The target is a protein annotated as "polyketide cyclase / dehydrase and lipid transport", from Geodermatophilus amargosae.

Target sequence: MVDAPVDDVWRVLGDFGAMPTCLTAVVDCRLEGGAVGRGPVGAVRAITVRSGAVVRERLLGHDEVRRSVRYEIVGANRFPVRSYRVQAGAWAVTSTGQTFVRLAVDFDADAADEPVAAEMITANYDVLLRDLAAHVTGTPARP

Starting nanobody, numbered sequentially along the chain: QVQLQESGGGLVQAGGSLRLSCAASGNVDSILETGWYRQAPGKEREFVAAIFKEGGLLYADSVKGRFTISRDNAKNTVYLQMNSLKPEDTAVYYCASNFERYWGQGTQVTVSS

Backbone model:
């Protein structure tokens, strides 16, 4: 749950080229091929993290009405998975004025790797949601 | 905030062993993941191993079977046991938590042939 109106949350969450820069571990994010802003479907964002590693993600879908975005990791993958797709969305909670954010991940991994992959994905979401909430509410990012 | 402090680096002969420590302080209950990274001169920092709050372990292929990550929750300390060390393991080793959100200062490991 994020203590902000859904339009404020979605403005950040749905900005494919800029959203990763709200995360503390990210030092840069750029859209490849001259794409800007929220990007067309098929755009790739290159996310540089503090270690210097670059994670590349392709936009698969963007729905302003449903406040939903889908993307996948492309290229080199440091997770113990063969494929990794995310659907992120935001919904208003009218009784509180808050926003519910959900990230759903579909991944393919060897059976031996599935438990650690699931745990890694869950922990990564928790960190992402903490940073997103801090950014949107103006609260300094911290645990 | 979380603060991380590495220790245990040093000089060791090839085939030897070292144990690195990463002591956490501050808001340690917020830690979901602690990982080790290393950076050799002139190279990019690379992932080595991670331990997750619920016990999941992950190792880079280059260290699998030689390195073991573990945790002592009473001391808020994560360890990297490094066995069968090779000259290629020479690097500054860093710990980080919550997916690179917090970093230690690094500790030098030098493996001589």
């Amino acid at each position: 749950m994020v203590d902000a109106p859904v339009d404020d949350v979605w403005r950040v969450l749905g900005d494919f080229g800029a959203m990763p820069t709200c995360l503390t571990a990210v030092v840069d994010c750029r859209l490849e091929g001259g794409a800007v802003g929220r990007g067309p479907v098929g755009a790739v964002r290159a996310i540089t993290v503090r270690s210097g590693a670059v994670v590349r993600e392709r936009l698969l879908g963007h729905d302003e009405v449903r406040r939903s975005v889908r993307y996948e990791i492309v290229g080199a993958n440091r997770f113990p998975v063969r494929s990794y797709r995310v659907q992120a969305g935001a919904w208003a909670v009218t009784s509180t004025g808050q926003t519910f954010v959900r990230l759903a991940v579909d991944f393919d991994a060897d059976a031996a790797d599935e438990p650690v992959a699931a745990e890694m994905i869950t922990a990564n979401y928790d960190v992402l949601l903490r940073d997103l909430a801090a950014h949107v509410t103006g609260t300094p990012a911290r645990p | 905030q979380v603060q991380l402090q590495e220790s245990g680096g040093g000089l060791v002969q090839a085939g030897g062993s070292l144990r690195l420590s990463c002591a956490a302080s501050g808001n340690v209950d917020s830690i979901l993941e602690t990982g080790w990274y290393r950076q050799a001169p002139g190279k990019e920092r690379e992932f080595v191993a991670a331990i997750f709050k619920e016990g999941g372990l992950l190792y880079a292929d280059s260290v699998k079977g030689r390195f073991t990550i573990s945790r002592d929750n009473a001391k808020n300390t994560v360890y990297l046991q490094m066995n069968s060390l090779k000259p290629e393991d020479t690097a500054v080793y860093y710990c980080a938590s919550n997916f690179e959100r917090y970093w230690g200062q690094g500790t030098q490991v030098t493996v001589s042939s």

All structures and changes in binding described here are computed estimates, and none has been tested by experiment.

Problem: F99, in the binder's CDR3 loop, rests against the target's helical residues M120, A123 and N124. What does F99->G do?

Solution: Computed binding goes down sharply, and the mutant cannot be placed reliably on the target. Glycine probably leaves a gap where the ring covered the helix, and may loosen the loop too.

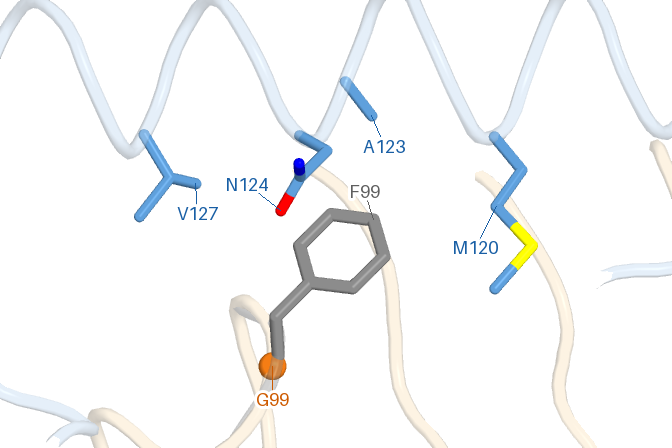
F99->G laid onto the earlier pose, with the old residue gray, the new one orange and target M120, A123, N124 and V127 blue. Here and below, any dashes link polar atoms that lie close in one sampled model; some don't hold up in repeat predictions, and the text doesn't count them.

Problem: In CDR2, the backbone of G56 hydrogen-bonds to target E119. How does G56->L fare?

Solution: Computed binding goes far down, with no dependable model of the complex. A side chain here may crowd the target helix or disfavor a backbone shape that glycine adopts easily.

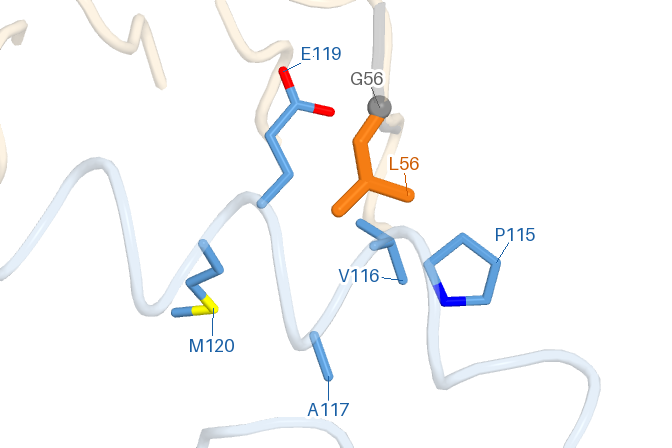
G56->L overlaid on the earlier pose, near target V116, E119 and M120.

Problem: E100 in CDR3 touches target V49 and S51, hydrogen-bonds to S51 and the backbone of R50 and S51, and forms a salt bridge with R78. What follows from E100->A?

Solution: Computed binding goes down steeply, and the binder's position becomes uncertain. A methyl group can make none of the carboxylate's polar bonds, which likely explains the loss.

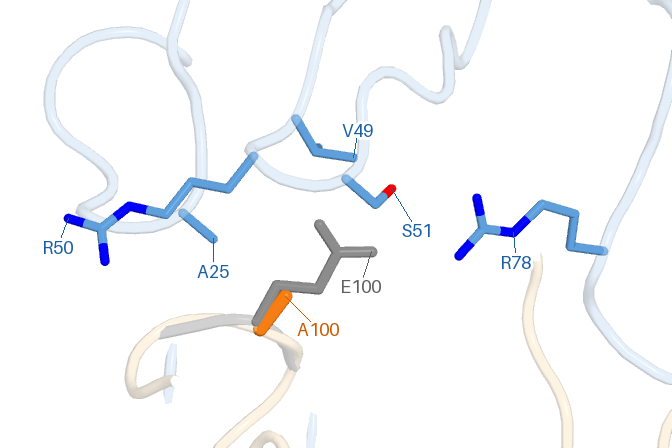
E100->A on the earlier pose, with target V49, R50, S51 and R78.

Problem: G56->R puts a positive charge on the binder residue whose backbone bonds to the target's acidic E119. What happens?

Solution: Computed binding goes down by a wide margin, and no clear binding mode emerges. Any attraction to E119 seems outweighed by the cost of replacing glycine with something bulky.

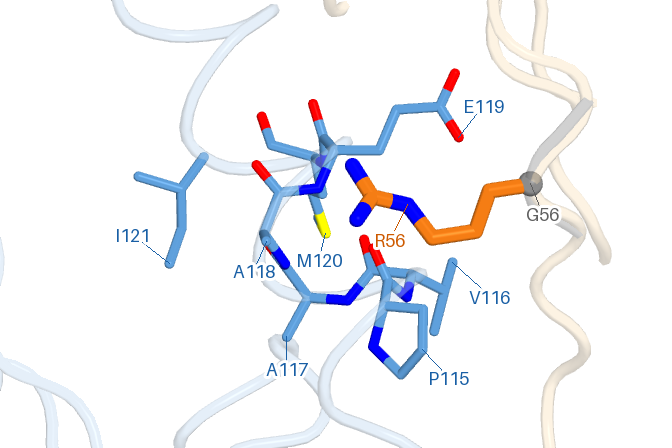
G56->R on the earlier pose, beside target P115 through I121.

Problem: R101 in CDR3 contacts target T24, bonds through its backbone to R50 and pairs its charge with D131. What is the effect of R101->L?

Solution: Computed binding goes down heavily. The model is too uncertain to show which contact, if any, is responsible. A branched, oily side chain may simply suit this fairly polar spot poorly.

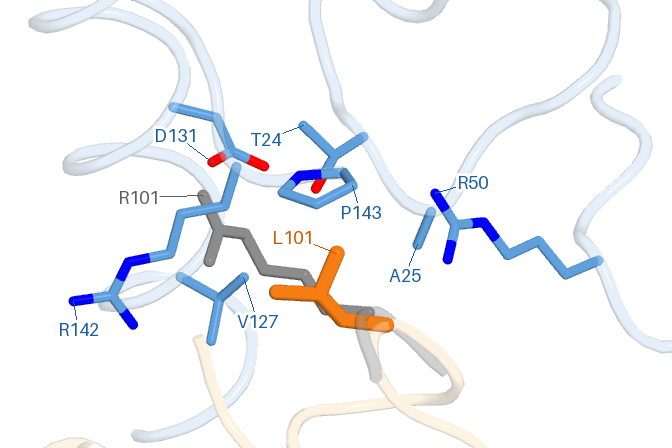
R101->L with target T24, R50 and D131.

Problem: E54 in CDR2 lies against target E119 and makes a backbone hydrogen bond to it. What does E54->Y bring?

Solution: Computed binding goes up, and this mutant replaces the starting nanobody as the best design so far. Y54 keeps both interactions, so the contacts alone do not explain the gain. Plausibly, tyrosine removes the repulsion between two neighboring glutamates while still giving E119 a surface to lean on.

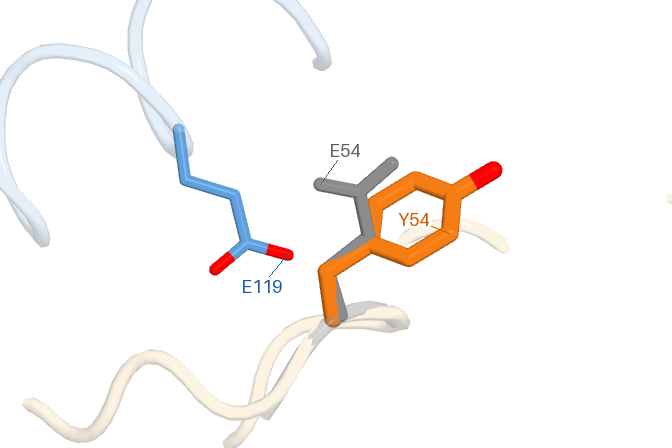
E54->Y next to target E119.

Problem: With Y54 carried forward, the binder's E100 still touches target V49 and S51 and bonds to S51 and the R50 and S51 backbone. How does E100->D compare?

Solution: Computed binding goes far down. D100 contacts V49, R50 and S51 and keeps a hydrogen bond to S51, but the bonds to the target backbone vanish, and binder Y37 loses touch with S51. Aspartate has the same charge and is one carbon shorter, so reach appears to matter.

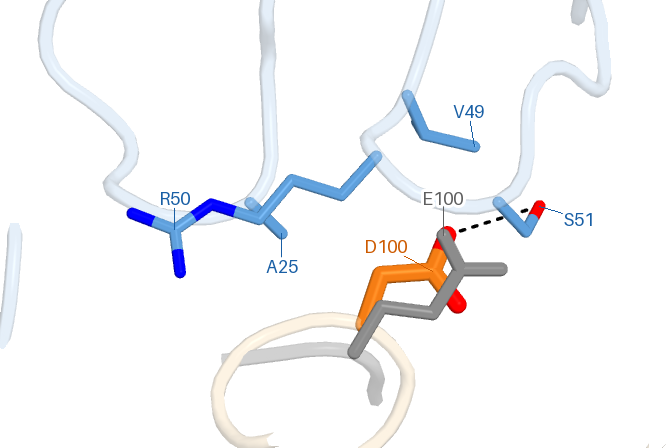
E100->D among target A25, V49, R50 and S51.

Problem: In the best design so far, F99 covers target M120, A123, N124 and V127. What if F99->H exchanges one ring for another?

Solution: Computed binding goes down sharply, leaving no trustworthy placement. Histidine is smaller and more polar, and burying its nitrogens against this largely nonpolar patch is probably costly.

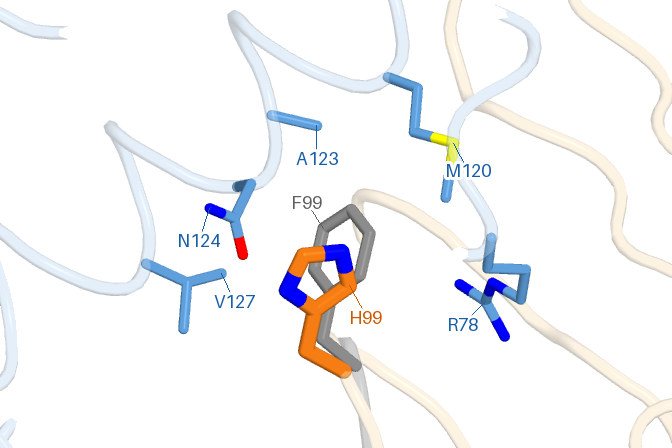
F99->H overlaid on the earlier pose, with target M120, A123, N124 and V127.

Problem: L58 in CDR2 sits against target P80 and M120. Where does L58->F lead?

Solution: Computed binding goes down. F58 reaches the same two residues, but binder F52 loses target V116 and binder F99 loses M120. The larger ring seems to nudge its neighbors out of place without adding a partner of its own.

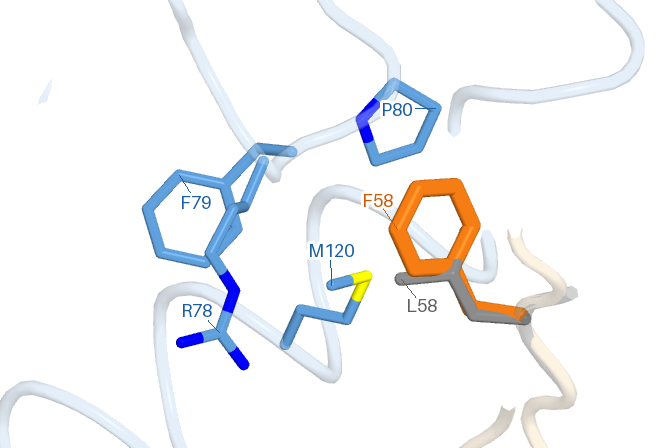
L58->F with target R78, F79, P80 and M120.

Problem: E100->T puts a hydroxyl in place of the binder carboxylate that bonds to the target loop at R50 and S51. What is the result?

Solution: Computed binding goes down greatly, and the model settles on no convincing arrangement. Threonine can form hydrogen bonds, but like alanine and aspartate it is probably too short to reach the loop's backbone.

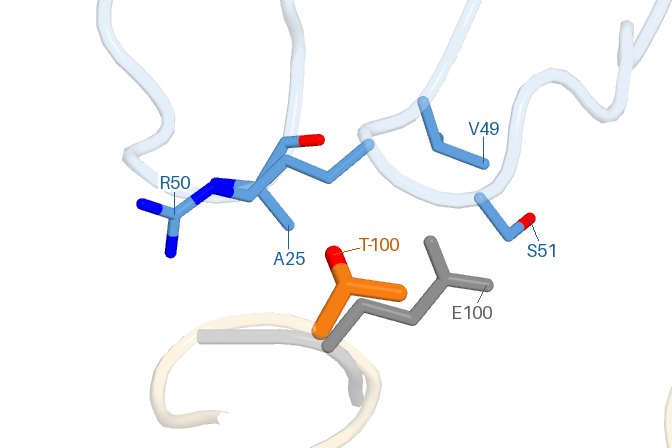
E100->T on the earlier pose, near target V49, R50 and S51.

Problem: L32 in CDR1 meets the target helix at A123 and D126. How does the design respond to L32->W?

Solution: Down goes computed binding, by a large amount, and the new contacts cannot be assigned reliably. Leucine already lies close to the helix, so the much bigger indole may have no room.

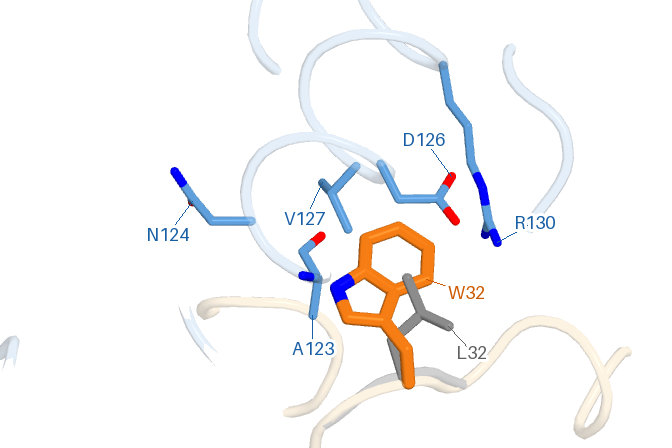
L32->W laid onto the earlier pose, with target A123, D126, V127 and R130.

Problem: Next along CDR1, E33 only grazes target R78. What comes of E33->I?

Solution: Computed binding goes far down, with no well-defined complex. So faint a contact does not explain so large a loss. The glutamate may offset R78's charge from a distance, or help shape the binder's own loops.

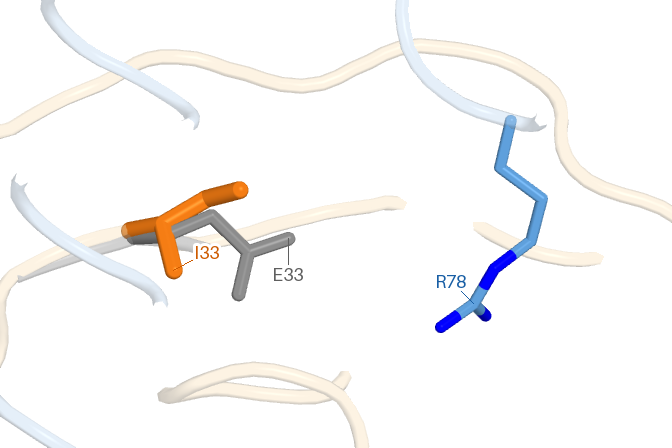
E33->I beside target R78.

Problem: L58->N puts a polar side chain of similar size where the binder's leucine touches target P80 and M120. Which way does the prediction move?

Solution: Computed binding goes down steeply, and where the mutant sits is unclear. Proline and methionine side chains offer an amide little to bond with, so this site likely favors a hydrocarbon.

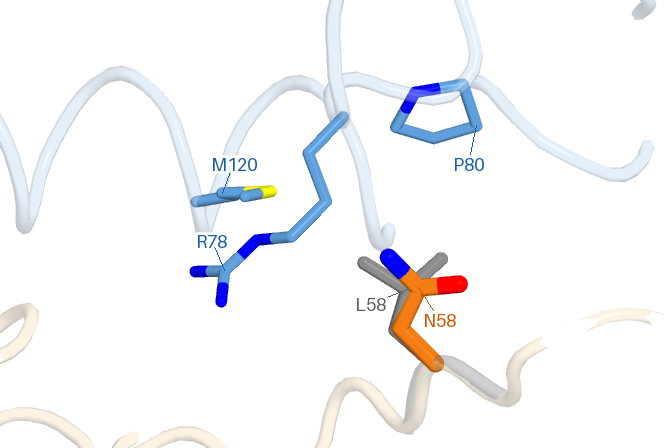
L58->N on the earlier pose, with target R78, P80 and M120.

Problem: And what of L58->V, which offers the same target pair, P80 and M120, a shorter hydrocarbon?

Solution: Computed binding goes down, though less than with asparagine. V58 keeps M120 but misses P80, while binder F52 and F99 lose target V116 and M120 respectively. Taken together, the substitutions here suggest that both leucine's shape and its nonpolar character count.

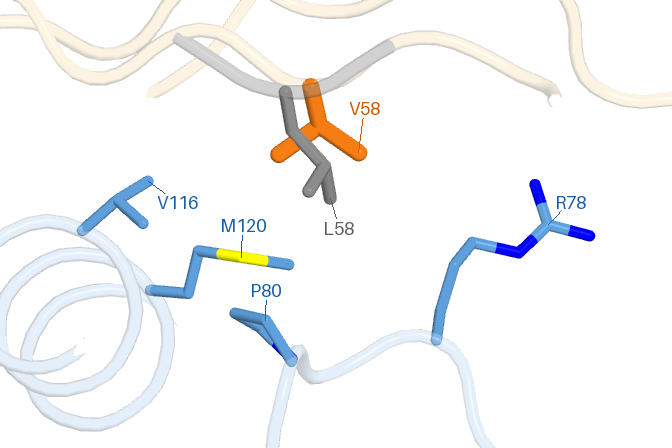
L58->V near target P80, V116 and M120.

Problem: The binder's R101 still touches target T24, with a backbone bond to R50 and a salt bridge to D131. What does R101->S do?

Solution: Computed binding goes up, making this mutant, with Y54 and S101, the best design so far. Serine keeps the T24 contact and the R50 bond but gives up the salt bridge, which is evidently dispensable. Elsewhere, binder L32 gains target R130 and binder Y37 loses S51. A small polar residue may let the loop settle in a way that leucine does not.

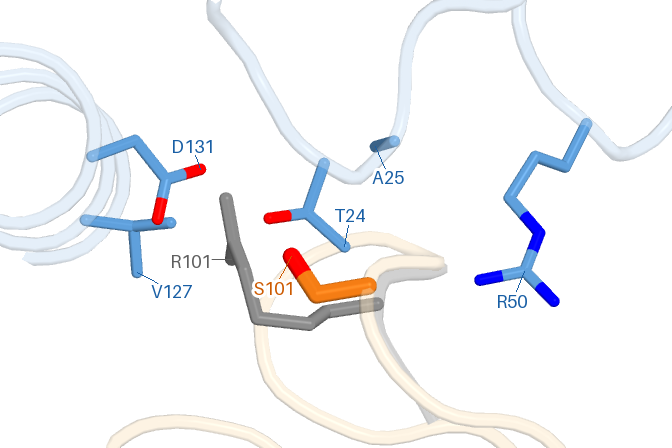
R101->S with target T24, R50 and D131.

Problem: F52 in CDR2 of this new design lies across target V116, E119 and M120. What happens when F52->Y adds a hydroxyl?

Solution: The substitution sends computed binding down. Y52 holds on to E119 and M120 but loses V116, and the binder's Y54 no longer rests against E119. The hydroxyl probably shifts the ring away from its nonpolar seat.

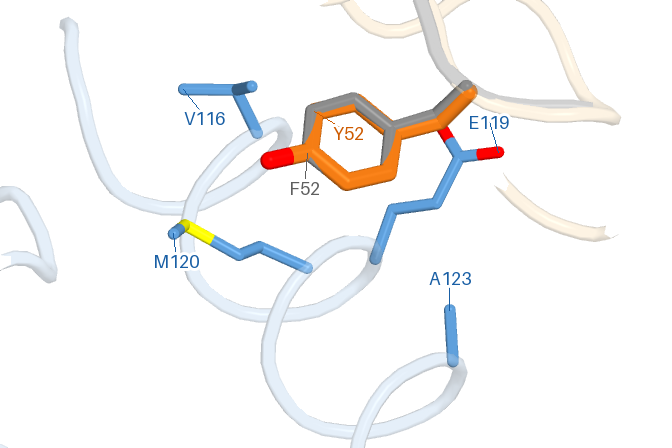
F52->Y against target V116, E119, M120 and A123.

Problem: G56->M adds a flexible, unbranched side chain where the binder's backbone bonds to target E119. How does this mutant do?

Solution: Computed binding goes far down. M56 touches target V116 and E119, and binder F52, E100 and Y102 pick up A123, A25 and T24 respectively. However, positions 54 and 56 both lose their backbone bonds to E119, Y54 comes away from it, and F52 loses V116. The new contacts apparently cannot replace the close approach that glycine allows, consistent with the leucine and arginine results.

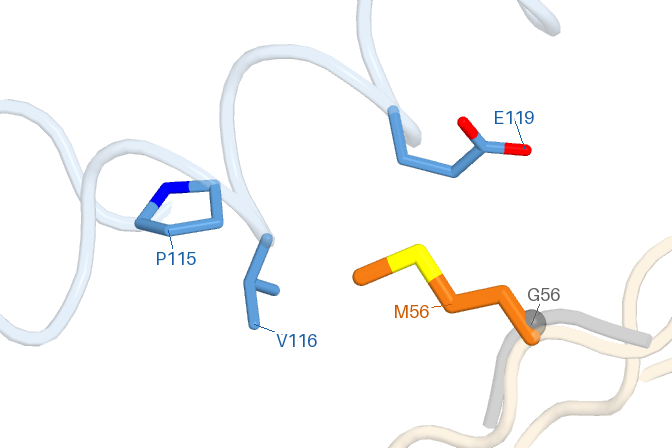
G56->M with the old binder laid onto the new pose, near target P115, V116 and E119.

Problem: F99->T puts a small, branched residue where the binder's ring spans target M120, A123, N124 and V127. What should we expect?

Solution: Computed binding goes down, and T99 merely brushes target A25, N124 and V127. It is probably too small to cover the helix. The contacts do not explain why it costs less than histidine, and the two substitutions are made in different backgrounds.

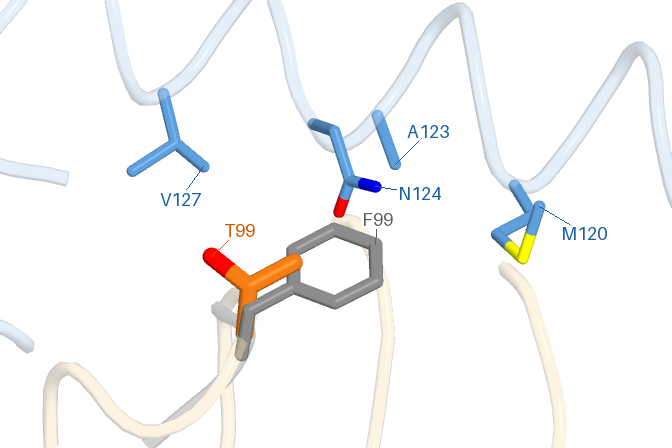
F99->T with target M120, A123, N124 and V127.

The best design overall is E54->Y/R101->S. Its computed binding is far up from the start, and its modeled interface carries moderate confidence.

Final sequence: QVQLQESGGGLVQAGGSLRLSCAASGNVDSILETGWYRQAPGKEREFVAAIFKYGGLLYADSVKGRFTISRDNAKNTVYLQMNSLKPEDTAVYYCASNFESYWGQGTQVTVSS

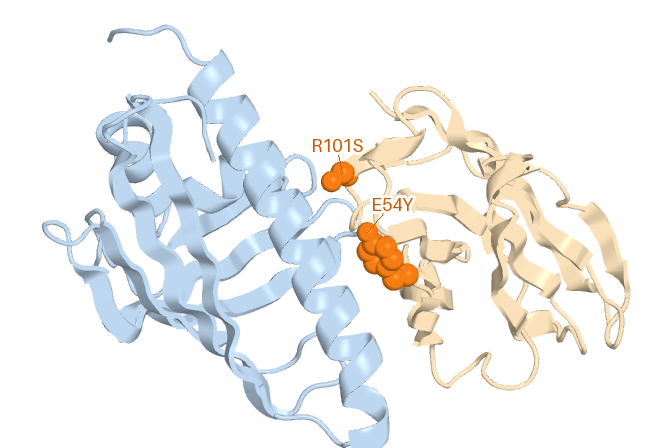
The final complex, with the target pale blue, the binder pale orange and the side chains of Y54 and S101 as orange spheres.

What, then, does this target want from a binder? Along its helix from V116 to R130, the predictions favor closely fitted nonpolar side chains: binder F99 over M120, A123, N124 and V127, F52 over V116, E119 and M120, L58 on M120, and L32 on A123, D126 and R130. At target E119, they favor backbone hydrogen bonds from a glycine at binder position 56 and from position 54, where neutral tyrosine does better than glutamate.

At the target's R50 and S51 loop, the predictions favor the full length of glutamate at binder position 100, which also pairs with target R78 in the final model, followed by a small polar serine at 101. They also favor keeping the binder's E33 over isoleucine, despite its slight contact. They argue against bulk at 56, tryptophan at 32, a shorter residue at 100, leucine at 101, and changes in size or polarity at 52, 58 and 99.